Mutations in a minibinder against a TFIIB-type zinc ribbon-containing protein

The starting design was an 82-residue minibinder that laid a helix and several strands against its target, a TFIIB-type zinc ribbon-containing protein from Actinomycetes.

Target sequence: MDSEPRTDLVRHYDPGGILARFAGRVLVVCPRCGGRALVIPRPGLPDPRYFSELLFQPRRLACGGCGAVADWKPEVQGAGLVGAVLGGSEDPFFQQPLWLQTRCASHILWAYSEEHVDELSAYVGAQLRERGGVRPTMSMFARLPAWMKRADNRSEVLAGLETLRELAKRMAPADRSDAAHGRGDRPRAHRSMYFRGGPYGL

Starting binder: SEDSEYLESEEGAHSRVDIYVTDDDDFIFDVEFEGREFRVTQDPEGRWRLSGKPKDEDARYQILDLAIQLLDLYEYRAELSR

Predicted complex (target, then binder):
Amino acid sequence: MDSEPRTDLVRHYDPGGILARFAGRVLVVCPRCGGRALVIPRPGLPDPRYFSELLFQPRRLACGGCGAVADWKPEVQGAGLVGAVLGGSEDPFFQQPLWLQTRCASHILWAYSEEHVDELSAYVGAQLRERGGVRPTMSMFARLPAWMKRADNRSEVLAGLETLRELAKRMAPADRSDAAHGRGDRPRAHRSMYFRGGPYGL
Amino acid sequence: SEDSEYLESEEGAHSRVDIYVTDDDDFIFDVEFEGREFRVTQDPEGRWRLSGKPKDEDARYQILDLAIQLLDLYEYRAELSR
């Protein structure tokens, strides 16, 4: 369980964390049973040393409910490899709907894991926001859509994040969020990656 | 492709990266790294690809990181100009 922000801080520091930091553990809708499944790096691999490694590192999907297992590796195109794309309401590897998504302020609020929710809650809930010492352009918080950062949406966003936190505790197919019902063949919407419009896009 | 537009460059102690964009909105990164040349691309869906054969896995990811970081910087500067 990841820790909550420290109570002795006057403001939330943005440590410059990137969305990829949370892609090591992604809760998704199981492709077999519709319950909660987990996407993690394939067991036995060393910790990544480079940011880009996170986009190419093989992954495993495992469902604790029905026992489904699947493996992902980067697609080969000619002599090159094609890495994963982060962001959006589907996981970067298996393109399953994220388990943690809900309708919020006329948008879709999503997260990869409870740790991701905790970090978003700390940022959105802080009275003063202060940036950490990492490159600001790669920071997940710098790339959050404006609707999540507006003061007049603060209470609704915090309530939505609490909904995601409660959803993270559930795993049965019947607990699946209405927002997480995929529409099958929908293409990935666009470059909603943290480089071109933030993790949630506009 | 011949239909590309130069956008930005970054030069380091042992590297140089130039960014171009094509009419199809592909980003192309020409990367010189430790005296050798590589090409990285990002398609409109955001998928990254490295062409060429780096000497090892460390070199591969260092080259990719150079391209990703420069695109991130370029996009940040573009957002500030809006």

Binder helix residues Y61, L64, D65 and I68 covered the target segment from Y50 to F56. On the strands, binder W48 made a backbone hydrogen bond with target G83, while binder D25, F27, Q42 and D43 gathered around target R191. All structures and binding changes here were computed predictions, not measurements. Mutated positions always refer to the binder.

Mutant 1 combined L to R at position 71, D to E at position 72 and E to Y at position 79, and was computed to be strongly unfavorable against the start. On the binder helix, L71 had no stable partner, while D72 and E79 had formed salt bridges with target R143. Removing an acid and adding a base near that arginine may have hurt, but the mutant could not be placed reliably.

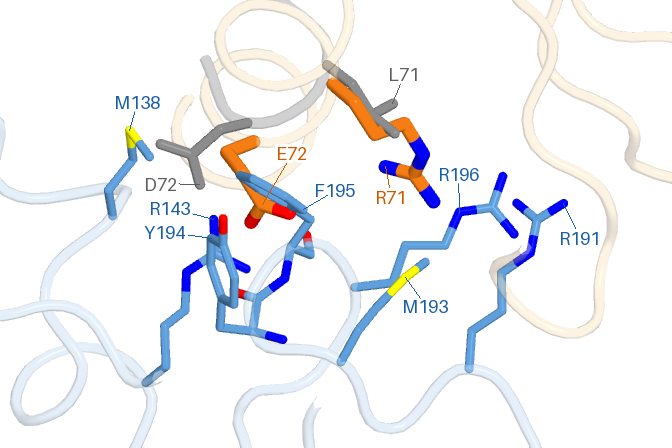
D to E at position 72 and L to R at position 71, overlaid on the earlier pose near target R143 and F195, with old side chains gray, new ones orange and target residues blue. Here and below, any dashes link polar atoms that lie close in one sampled model; the description keeps to bonds found in a majority of the models.

Mutant 2, R to A at position 49 with D to E at position 72, was computed to be unfavorable. Binder strand residue R49 had only grazed target Q77 and L81, and binder D72 had paired with target R143. With no trustworthy new pose, the cause stayed unclear.

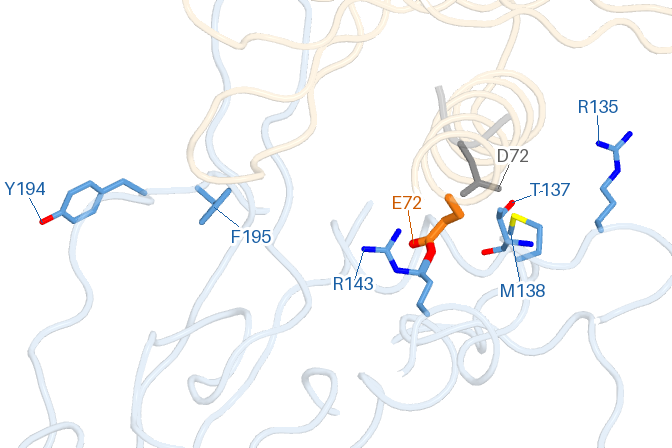
D to E at position 72, with target M138, R143 and F195.

In mutant 3, R to I at position 49 and Y to R at position 61 were computed to be very unfavorable. Binder R49 had been peripheral, but Y61 had rested against target Y50, S52, E53 and F56. Losing its ring from this partly aromatic patch was a plausible cause, although the new arrangement was uncertain.

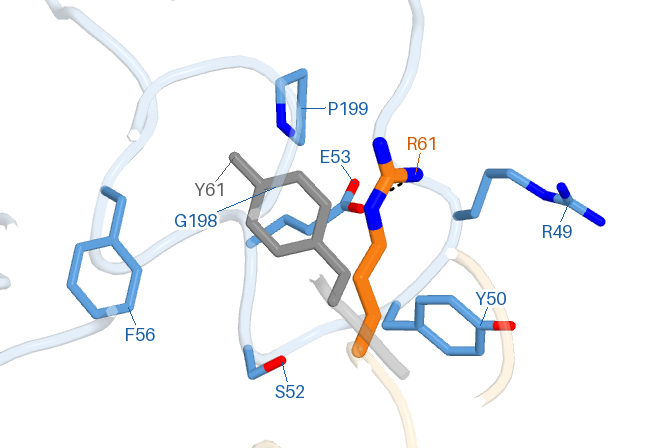
Y to R at position 61, with target Y50, S52, E53 and F56.

Mutant 4 carried P to E at position 44, W to V at position 48 and D to Y at position 58, and was computed to be highly unfavorable. Binder P44 had brushed target H190 and R191, W48 had bonded to target G83, and D58 had formed a salt bridge with target R49. Tyrosine could not replace that charge, but no dependable pose emerged and no single mutation could be blamed.

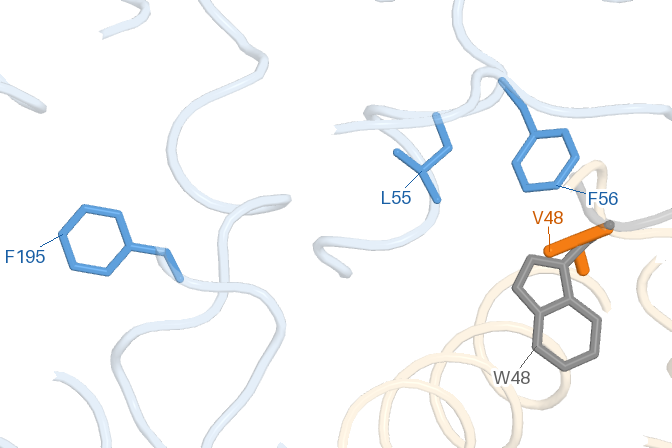
W to V at position 48, with target L55, F56 and F195.

Mutant 5 carried D to E at position 24, Q to Y at position 42 and S to W at position 51, and was computed to be strongly favorable, becoming the running best. Loop position 24 had no lasting contact before or after. Binder Y42 lost one of the glutamine's hydrogen bonds to target R191 but kept the backbone bond and packing. Binder W51 lay on target A79 and G80, small residues that leave room for a broad ring, where serine had made no stable contact.

As the pose shifted, binder P44 and L50 gained backbone bonds with target R191 and L81, respectively. Binder W48 replaced Y61 against target F56, and binder D72 lost its salt bridge. Better strand pairing and aromatic packing probably helped, though the credit belonged to the set.

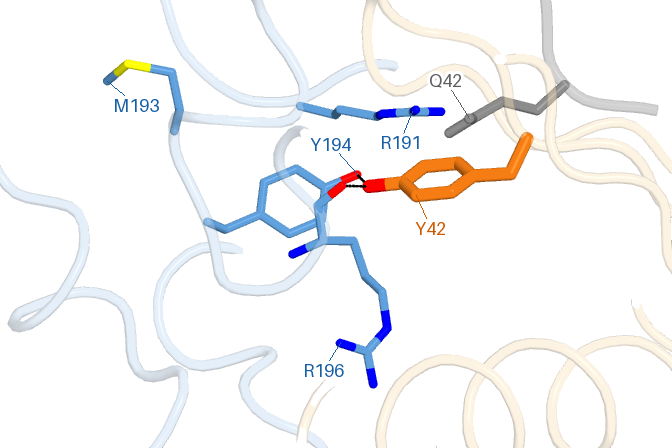
Q to Y at position 42, with target R191, M193 and Y194.

Mutant 6, R to Q at position 47 and E to Y at position 79, was computed to be neutral against the new running best. Binder Q47 lay against target V82 and V85 as arginine had, suggesting that the charge was dispensable. Position 79 traded target Y200 for M138 and A142. Neither mutation was kept.

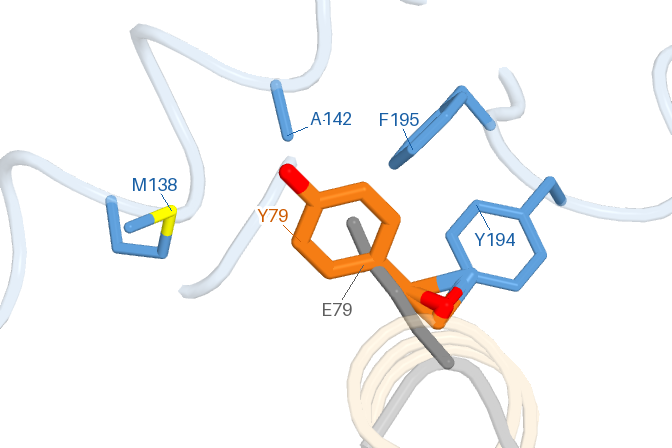
E to Y at position 79, with the old binder overlaid on the new pose near target M138 and A142.

In mutant 7, I to M at position 68 and D to E at position 72 were computed to be favorable, and both joined the running best. The pose moved, but binder M68 still met target F51 and S52, while E72 gave up the aspartate's packing against target Y13 and F195. Flexible methionine may have fitted better, though the contacts did not explain the gain.

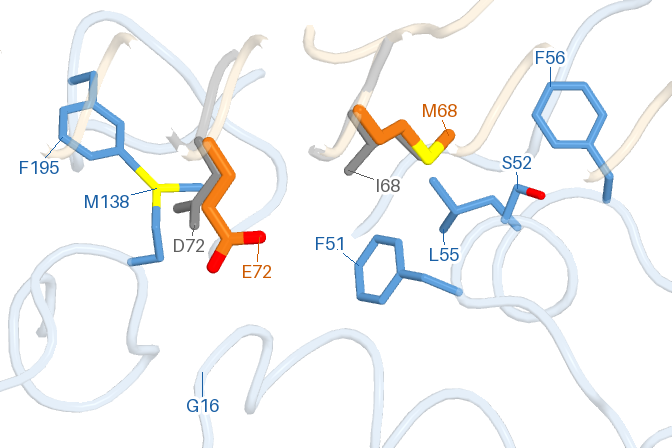
I to M at position 68 and D to E at position 72, with target F51, S52 and F195.

Mutant 8 brought R to A at position 49, Y to D at position 76 and E to Y at position 79, with little computed change, and was not retained. Position 49 still touched target V82. Packing against target T137 passed from helix position 76 to 79, perhaps an even exchange.

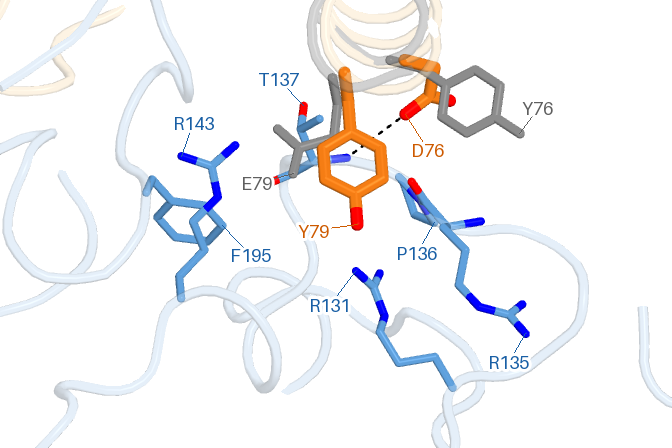
Y to D at position 76 and E to Y at position 79, with target R135, P136 and T137.

For mutant 9, R to M at position 60, L to R at position 71 and E to Y at position 79 were computed to be about neutral and were dropped. Binder M60 preserved the arginine's packing against target L81, and position 79 remained marginal. Previously free position 71 now put a positive charge near target R143, possibly offset by that residue's new salt bridge with binder E72.

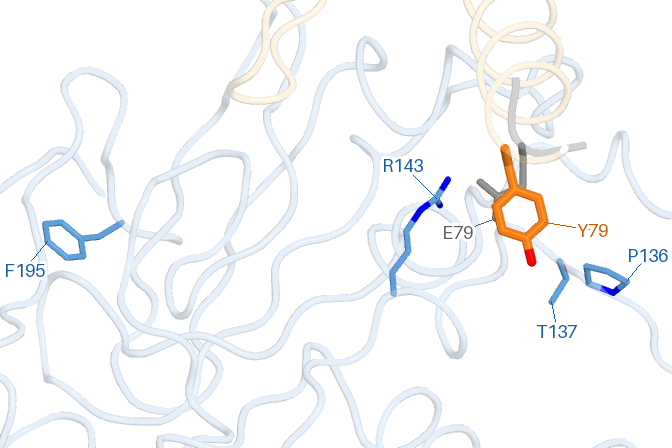
E to Y at position 79, with target P136, T137 and R143.

Mutant 10 joined L to V at position 50, R to K at position 60 and E to R at position 72, and was computed to be markedly unfavorable. Binder V50 kept its backbone bond to target L81 and reached target F56, while position 72 newly met target I18. However, binder K60 no longer held target L81, and binder W48 left target F56. These lost hydrophobic contacts may have outweighed the gains.

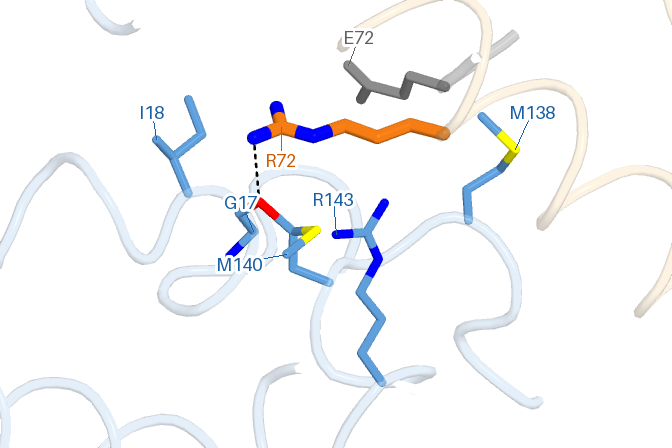
E to R at position 72, with target I18, M138 and R143.

Mutant 11, R to A at position 49 with E to Y at position 79, was computed to be level with the running best, which stayed in place. Alanine again maintained contact with target V82. Position 79 went from skimming target T137 to resting on target M138, without evident benefit.

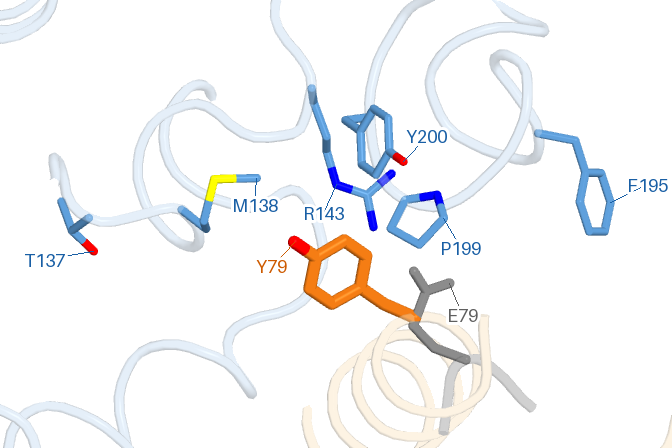
E to Y at position 79, with target T137 and M138.

In mutant 12, D to Y at position 25, Y to W at position 42 and L to F at position 64 were computed to be strongly unfavorable. Position 25 lost its salt bridge and backbone bond to target R191, and position 42 left that arginine for target F195. Position 64 kept target S52 and F56. The backbone bonds to target G83 and L81 also disappeared, suggesting that the added bulk displaced the binder's strands.

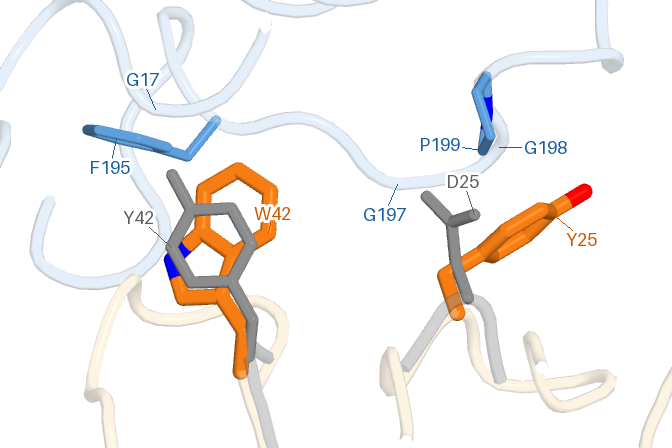
D to Y at position 25 and Y to W at position 42, with the old binder overlaid on the new pose near target F195 and G197.

Mutant 13 combined Y to H at position 42, Y to V at position 61 and E to D at position 72, and was computed to be very unfavorable. Binder E72 had been free, but Y42 had held target R191 and Y61 had covered target Y50, S52 and E53. Smaller side chains may have left those sites underfilled, although the pose was too uncertain to tell.

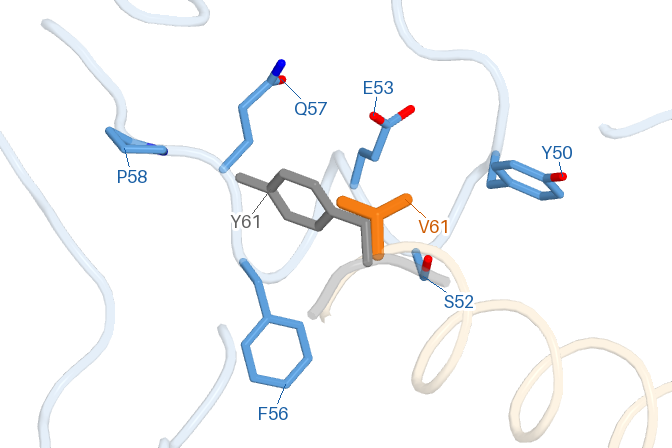
Y to V at position 61, with target Y50, S52 and E53.

Mutant 14, L to I at position 50 and L to M at position 64, was computed to be sharply unfavorable. Position 50 kept its bond to target L81, and position 64 still met target S52 and F56. Yet the binder shifted, its W48 losing packing with target F56 and its Y61 with target S52. As with valine at position 50, branching near the backbone may have disturbed neighbors, though neither mutation was isolated.

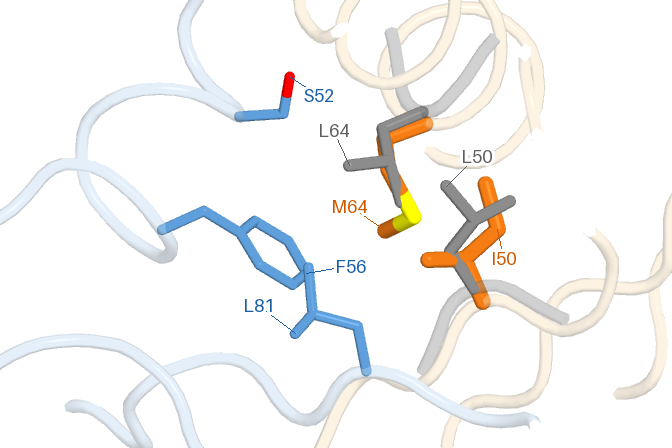
L to I at position 50 and L to M at position 64, with target S52, F56 and L81.

In mutant 15, G to F at position 46 and R to A at position 60 were computed to be highly unfavorable. Binder F46 reached target L86 and R143, where glycine had skimmed target A84, V85 and R191. Binder A60 lost target L81, and binder R47 slipped off target V82. Crowding on the strand or lost reach from the helix could have been responsible.

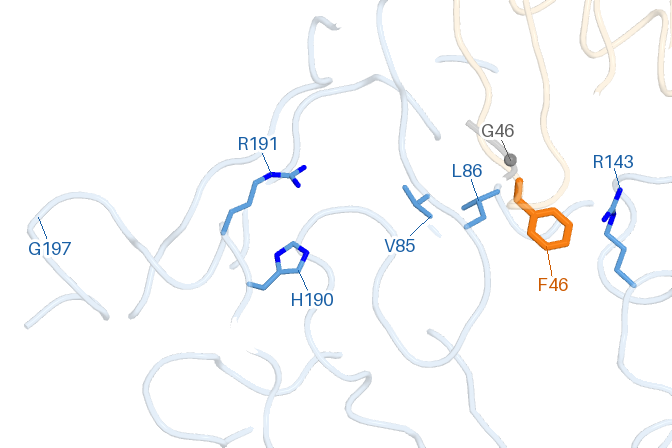
G to F at position 46, with target V85, L86 and R143.

The overall best was mutant 7, predicted to bind far better than the start. It carried E24, Y42, W51, M68 and E72, and its interface was modelled with confidence.

Final binder: SEDSEYLESEEGAHSRVDIYVTDEDDFIFDVEFEGREFRVTYDPEGRWRLWGKPKDEDARYQILDLAMQLLELYEYRAELSR

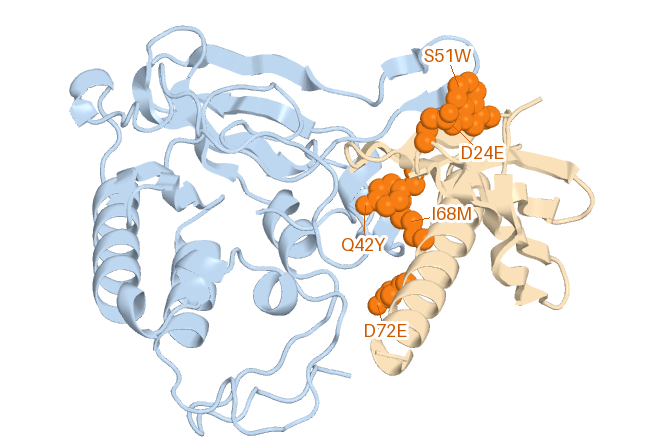
The final complex, with the target pale blue, the binder pale orange and side chains that differ from the start as orange spheres.

The predictions favored a binder strand paired through W48 and L50 with the backbone of target G83 and L81, with aromatic W48 against target L55 and F56 and W51 over target A79 and G80. Target R191 was best served by acidic D25 and aromatic F27 and Y42 on the binder. Along the binder helix, they favored acidic D58 beside target R49, a side chain at position 60 that packed against target L81 (arginine or methionine), and aromatic Y61, aliphatic L64, hydrogen-bonding D65 and flexible M68 around target S52. Binder positions 47, 49, 76 and 79 tolerated some change in the improved designs. The changes to avoid, each seen only in combination, were shrinking positions 48 or 61, removing the acid at 25 or 58, and placing valine or isoleucine at 50, tryptophan or histidine at 42, lysine or alanine at 60, phenylalanine or methionine at 64, or phenylalanine at 46.